The target was DNA-directed RNA polymerase subunit Rpo11 from a Candidatus Aenigmatarchaeota archaeon.

Target sequence: MELKKLEDTGKRLIAEFGEETIAFANMVKDKLWEDPSVKEAATIMEHPYLSKPKILVDVSRGSPQAALEKAAEKLSDEAKEFADKFKDALKK

Starting antibody Fv, with the heavy and light chains each numbered sequentially: VH: EVQLVESGGGLVQPGGSLRLSCAASGFTSGPGSMHWVRQAPGKGLEWVAYINLRGGYTSYADSVKGRFTISADTSKNTAYLQMNSLRAEDTAVYYCARVDYVYGLTPAYWGQGTLVTVSS VL: DIQMTQSPSSLSASVGDRVTITCRASQSIYFLLAWYQQKPGKAPKLLIYSASNLYSGVPSRFSGSRSGTDFTLTISSLQPEDFATYYCQQGYFGDTPGTFGQGTKVEIK

Predicted starting complex, target first:
Amino acid sequence: MELKKLEDTGKRLIAEFGEETIAFANMVKDKLWEDPSVKEAATIMEHPYLSKPKILVDVSRGSPQAALEKAAEKLSDEAKEFADKFKDALKK
Amino acid sequence: EVQLVESGGGLVQPGGSLRLSCAASGFTSGPGSMHWVRQAPGKGLEWVAYINLRGGYTSYADSVKGRFTISADTSKNTAYLQMNSLRAEDTAVYYCARVDYVYGLTPAYWGQGTLVTVSS
Amino acid sequence: DIQMTQSPSSLSASVGDRVTITCRASQSIYFLLAWYQQKPGKAPKLLIYSASNLYSGVPSRFSGSRSGTDFTLTISSLQPEDFATYYCQQGYFGDTPGTFGQGTKVEIK
Repeated sequence: MELKKLEDTGKRLIAEFGEETIAFANMVKDKLWEDPSVKEAATIMEHPYLSKPKILVDVSRGSPQAALEKAAEKLSDEAKEFADKFKDALKK
Repeated sequence: EVQLVESGGGLVQPGGSLRLSCAASGFTSGPGSMHWVRQAPGKGLEWVAYINLRGGYTSYADSVKGRFTISADTSKNTAYLQMNSLRAEDTAVYYCARVDYVYGLTPAYWGQGTLVTVSS
Repeated sequence: DIQMTQSPSSLSASVGDRVTITCRASQSIYFLLAWYQQKPGKAPKLLIYSASNLYSGVPSRFSGSRSGTDFTLTISSLQPEDFATYYCQQGYFGDTPGTFGQGTKVEIK
């Protein structure tokens, strides 16, 4: 995964996903909204075919980078939980 | 279908108070913010306040700070604007608007507006 | 705070004309700009979000573009229903959310 910073003020980050889809960016955004330090989170795509997905994160405290790291960790934990449940369902 | 309906506008004397309501229907809970935008007669649009529906963060235009308070009751799908210490320059149509963050960071859904007249 | 300078303040045009309206931001807002249409006695309607994306149900004769801090709304062939006032709004949130341009009134010539 490759993130390109487009803007970073310490409290606001706008970053571009290099290889991920808008669907993945939206999953990250949804996890960011679970974080109490997040004031605003949005996904942005200027052109559906010619632009890469972007994410905006505003925080009231801490850093946008820390919020993104926590969101990614939550996504990873949910993926592990899904895999375990899927294995259990297939044994039945 | 998403609908926003404002109420609570009317005629009030300077120094008075009004409470505006914005009832939302036709959308599911999720990330979003509710905004109040006003338009004085014959003038342009002026953003007034917003509230983030999940975290409860609020922000206000300098012209209304300390006098207006935005709040929300998510169980009723309703946002409120408490307006105190009203002045003649607060006379406007007040629109309620919603940002759901699918269509950028600005409102995609607007109510019809409610008129507030502040006159002695 | 971010000021949005919209021009012209008004224009007269005929049905079928190409119309161009501009907004300039006082600082970088990246592509975080929306365009709205408003008719008398009605609420604004979203036309364009994130500088260039057409909102659902908006006719393809409307388009938006960006060059640095300059943003343009274009109506390629003006129709009778397009006579209205148009506003830009910056969507660059922070401690001072979304300011509007002063509006452009498009009138029948």

All structures and effects on binding described here were computed from a model's assessment of the interface, and none was measured.

The first mutant combined heavy N52R, heavy L105P and light Y30I, and it ranked worse than the starting design. It added a positive charge to CDR-H2, constrained the backbone of CDR-H3 and removed an aromatic ring from CDR-L1. Neither antibody could be placed reliably on the target, so contacts could not explain the difference.

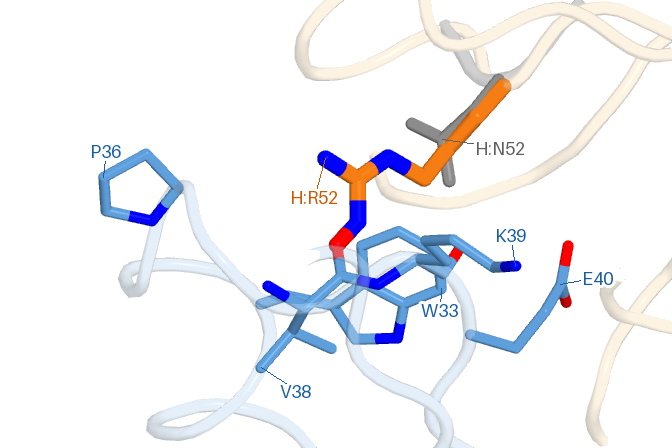
Heavy N52R near target W33, K39 and E40, with the old side chain in gray, the new one in orange and target residues in blue. Here and below, any dashes link polar atoms that lie close in one sampled model; a bond that most other predictions lack is treated as absent in the text.

Heavy R54A, heavy Y57H and light N53D together underperformed the starting design in silico. CDR-H2 lost an arginine and received a smaller ring, while CDR-L2 gained an acid. The binding mode remained uncertain, and no single substitution could be blamed.

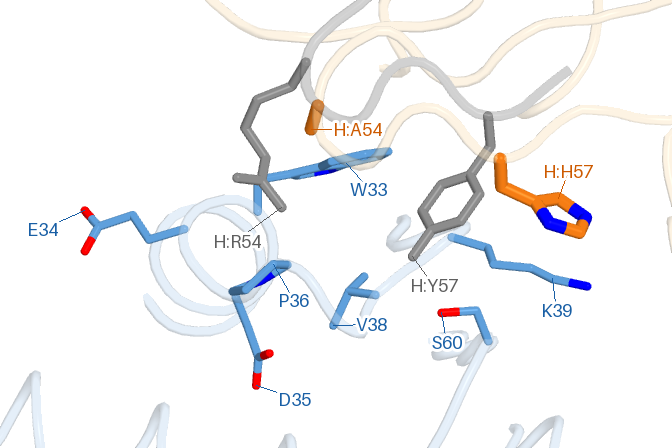
Heavy Y57H and R54A with target W33, E34, K39 and S60.

Pairing heavy R54W with light F31Y was predicted to be harmful. Tryptophan replaced a flexible cation with a broad aromatic surface, and tyrosine added a hydroxyl to CDR-L1, but the model still found no convincing arrangement of the complex.

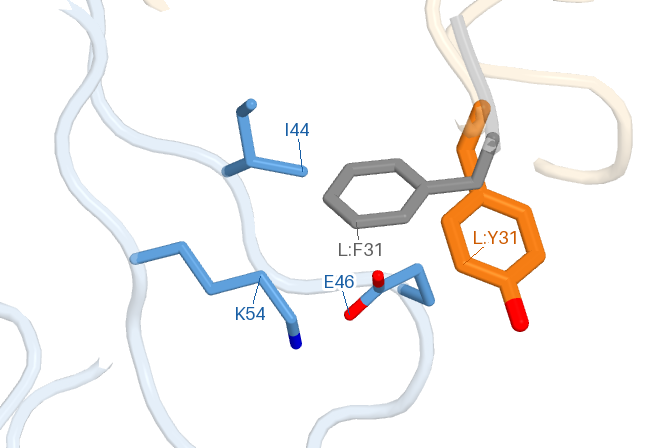
Light F31Y with target I44, E46 and K54.

A mutant carrying heavy P31S, R54H and Y101L ranked worse than the starting design, with its placement unresolved. Replacements of heavy R54 by alanine, tryptophan and histidine had now all accompanied a decline. This suggested some value in the arginine, although it had never been changed alone.

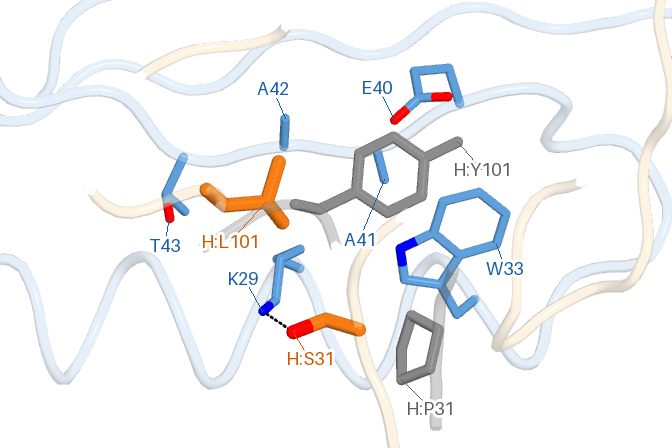
Heavy Y101L and P31S with target K29, W33 and E40.

Heavy N52R, this time with light Y30R, was predicted to weaken binding. The pair added positive charge to both chains without yielding a credible docking. Since both mutants containing heavy R52 had also lost light Y30, the effects of the two positions could not be separated.

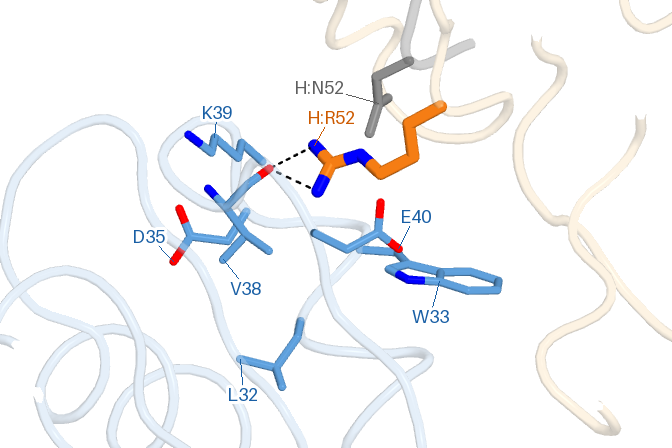
Heavy N52R with target W33, D35, K39 and E40.

On its own, light L32K was expected to reduce affinity. Trading a hydrophobic CDR-L1 side chain for a charged one could have been costly if the position needed to be buried, though no dependable contacts were available to check this. The starting sequence remained the best design so far.

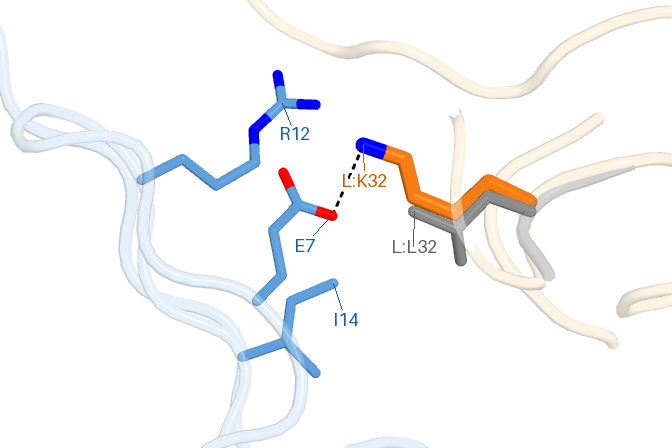
Light L32K with target E7, R12 and I14, the old binder laid onto the new pose.

The single substitution light T96P ranked better than the starting design, and the antibody now took up a well-defined position on the target. The new proline in CDR-L3 made no consistent contact with the target itself. Because proline restricts backbone rotation, it may have acted indirectly, by favoring a loop shape suited to the complex. This mutant became the best design so far.

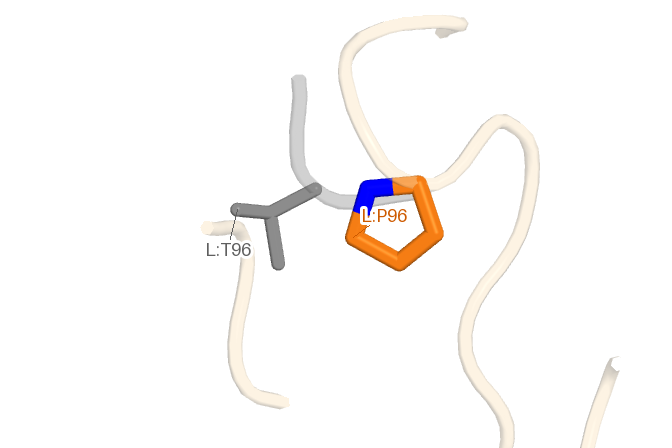
Light T96P, with no target residue close enough to be drawn.

Adding heavy P31K and light D95E was predicted to be harmless, though it brought no gain. Heavy P31, in CDR-H1, had rested against D30 and W33 of the target helix, and light D95, in CDR-L3, had grazed target K39. Neither replacement kept a lasting contact, which implied that the original interactions contributed little. The pair was not retained.

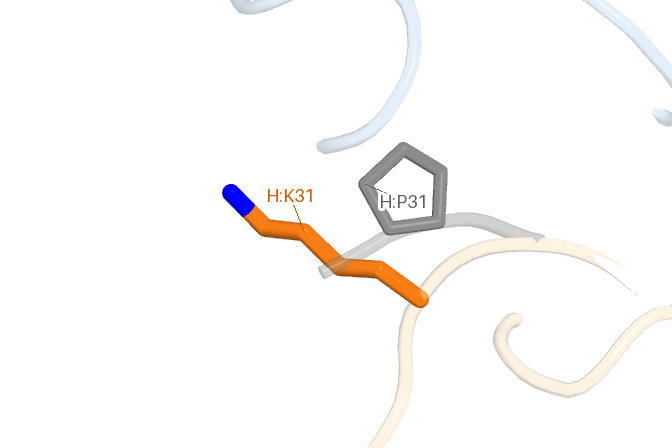
Heavy P31K, the old binder laid onto the new pose, with no target residue close enough to be drawn.

Light N53R ranked far worse than the best design so far. The asparagine, in CDR-L2, had formed a hydrogen bond to the backbone of target E46, and with arginine the whole complex became uncertain. Although an arginine might seem a natural partner for a nearby glutamate, the original bond was to the main chain. The longer residue probably could not fit where a short amide had reached this target loop.

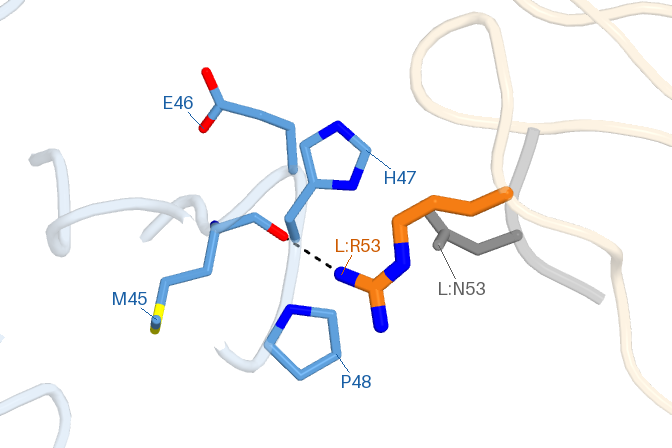
Light N53R with target M45, E46, H47 and P48.

With heavy Y57P, predicted binding weakened. The tyrosine in CDR-H2 had lain against target K39 and S60, and the proline mutant could no longer be positioned with confidence. An aromatic ring is well suited to covering the aliphatic stem of a lysine. Losing that surface, distorting the backbone with proline, or both could have accounted for the decline.

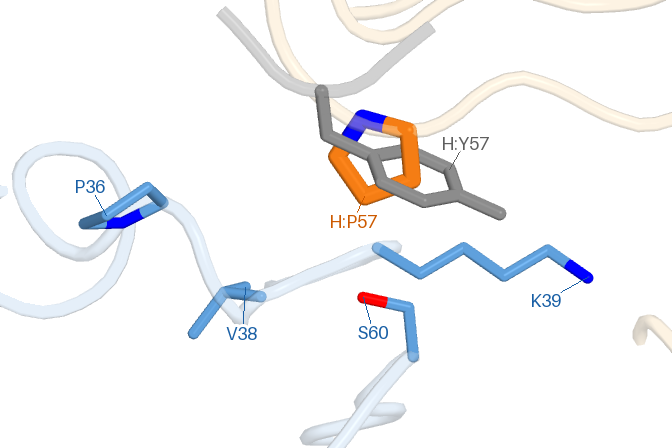
Heavy Y57P with target P36, V38, K39 and S60.

Heavy L105I and light F31I together outperformed the best design so far in silico. In CDR-H3, heavy L105 had contacted A42 and I44 on the target strand, and the isoleucine kept only A42. Light F31 had spread across target I44, M45, E46 and K54, whereas its replacement touched E46 alone.

Although both positions lost contacts, the neighboring light Y30 gained a hydrogen bond to target E46 and settled against that residue. The branched side chains may have allowed a better fit around the end of the strand, but neither could be credited separately. Both were carried forward alongside light P96.

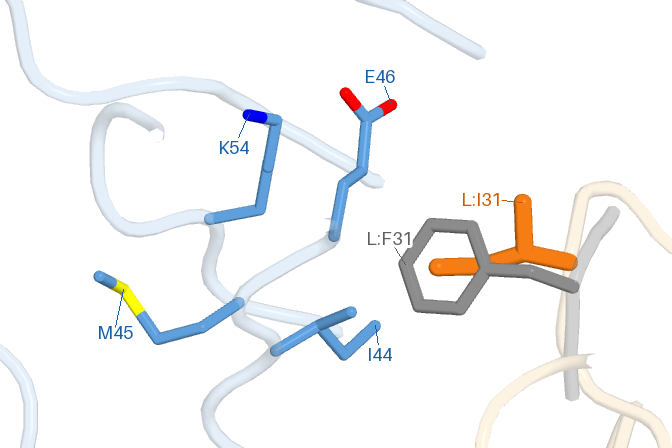
Light F31I with target I44, M45, E46 and K54.

The combination of heavy S29D, N52Q and Y103D was predicted to strengthen binding greatly. Heavy N52 had leaned on target W33 and hydrogen-bonded to the backbones of W33 and V38. The longer glutamine engaged the strand instead, lying along target K39 and forming hydrogen bonds to its backbone and to E40. Heavy Y103 had made no persistent contact, but D103 formed a main-chain hydrogen bond with the backbone of target T43. That bond did not involve the carboxylate, so it may have reflected a change in loop shape. Heavy position 29 had no stable contact before or after.

The surrounding interface shifted as well. Heavy R54 gained a salt bridge to target D30, and heavy Y101 gave up its hydrogen bond to E40 to sit against N26 and bond to its backbone. Heavy S33 lost its packing with target W33, as did heavy Y50 with K39. The improvement plausibly came from polar anchoring to both helix and strand, though no substitution was isolated. All three were kept in the new best design so far.

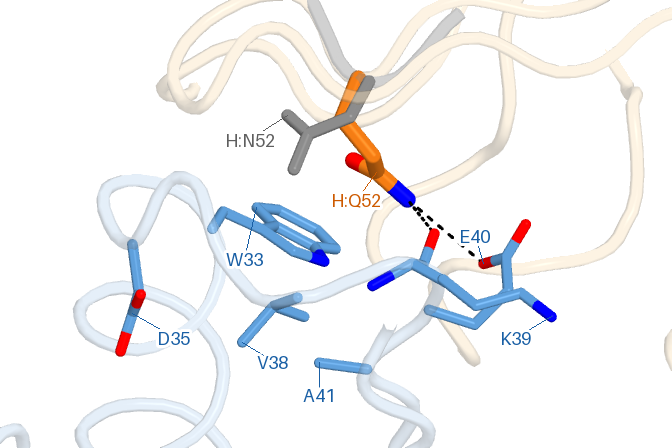
Heavy N52Q with target W33, V38, K39 and E40.

Introducing heavy G55Y, heavy G104N and light L32F was expected to reduce affinity sharply. Heavy G55 had shared a backbone hydrogen bond with target W33, heavy G104 had brushed K29, W33, E40 and A41, and light L32 had contacted I44. Every replacement was bulkier, and the mutant had no reliable binding mode. Crowding, or the loss of backbone conformations available to glycine, offered a likely explanation without identifying the position responsible.

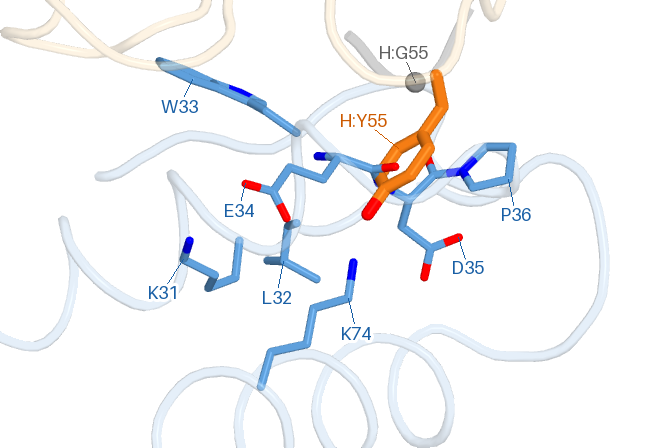
Heavy G55Y with target L32, W33, E34 and D35, the mutant laid onto the earlier design's pose.

The mutant with heavy G104D and light Y92F ranked worse than the best design so far. Where glycine had made only glancing contact, the aspartate pressed against target K29, W33 and A42, formed a salt bridge with K29 and hydrogen-bonded to T43, including its backbone. However, heavy Y101 lost its hydrogen bonds to target N26 and K29, and heavy D103 lost its backbone bond to T43.

In CDR-L3, light Y92 had lain against target R12 and hydrogen-bonded to it, while phenylalanine, lacking the hydroxyl, contacted E40 instead. The new interactions apparently did not repay those lost, although the cost could not be divided between the two substitutions.

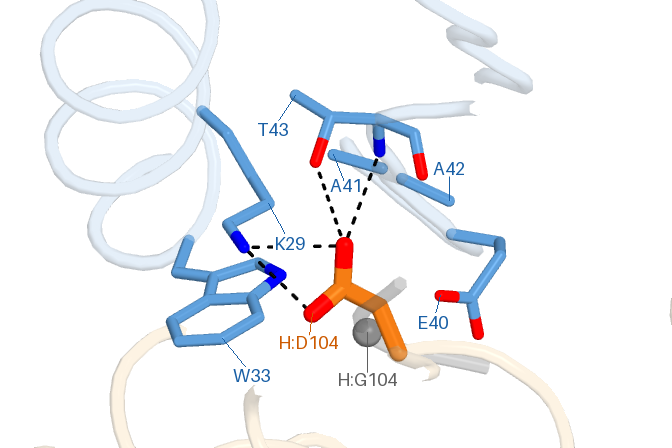
Heavy G104D with target K29, W33, A42 and T43.

Heavy Y101F with light N53T left the ranking essentially unchanged, and the pair was not adopted. The phenylalanine preserved the ring contacts with target N26, K29 and W33 and the bond from its own main chain to K29, losing only the hydrogen bond to the N26 backbone. Light N53 had by this stage been bonded to the backbone of target M45 and resting on P48, whereas threonine merely skimmed E46. Light Y30 also lost its packing against E46. The tyrosine hydroxyl therefore appeared dispensable, and the earlier penalty for light N53R seemed to reflect arginine's size or charge more than the missing amide.

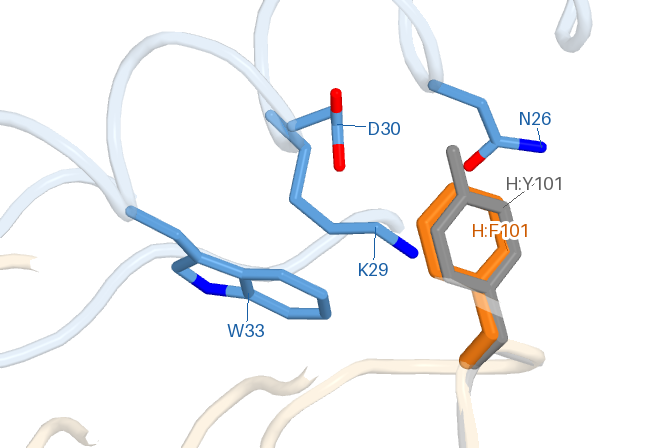
Heavy Y101F with target N26, K29, D30 and W33.

The best design overall carried heavy S29D, N52Q, Y103D and L105I together with light F31I and T96P. It ranked far better than the start and had a confidently predicted interface.

Its sequence was: VH: EVQLVESGGGLVQPGGSLRLSCAASGFTDGPGSMHWVRQAPGKGLEWVAYIQLRGGYTSYADSVKGRFTISADTSKNTAYLQMNSLRAEDTAVYYCARVDYVDGITPAYWGQGTLVTVSS VL: DIQMTQSPSSLSASVGDRVTITCRASQSIYILLAWYQQKPGKAPKLLIYSASNLYSGVPSRFSGSRSGTDFTLTISSLQPEDFATYYCQQGYFGDPPGTFGQGTKVEIK

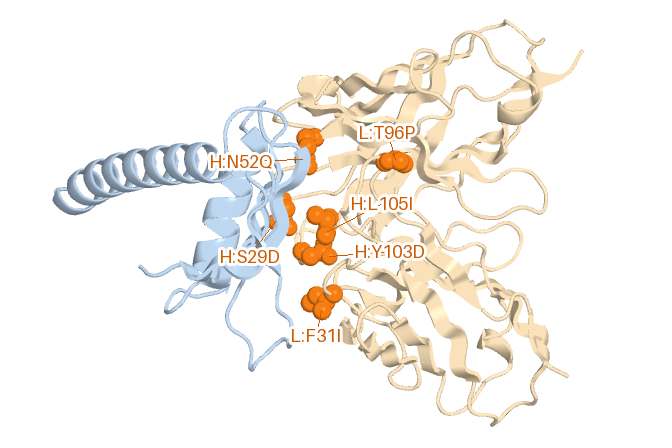
The whole final complex, with the target in pale blue, the binder in pale orange and side chains that differ from the start as orange spheres.

Taken together, the predictions favored a heavy chain that spanned the target's helix and strand. On the helix, this meant an aromatic ring at heavy 101 against N26, K29 and W33, arginine at heavy 54 paired with D30 and E34, and glycine at heavy 55 bonded to the W33 backbone. On the strand, heavy Y50 and Q52 bonded to the K39 backbone, Q52 also reached E40, and heavy Y57 covered K39 and S60. Heavy D103 paired with the T43 main chain, while heavy I105 lay against E40 and A42.

In the light chain, the favored design gathered the hydrophobic Y30, I31 and L32 around target I44, with Y30 bonded to E46 and Y92 to R12. It had a small polar residue at light 53 and, away from direct contact, proline at light 96. The clearest substitutions to avoid were arginine at light 53, proline at heavy 57 and, in the starting background, lysine at light 32. On the weaker evidence of combined substitutions, the predictions also favored leaving heavy G55 and G104 in place, even where a larger side chain offered new contacts.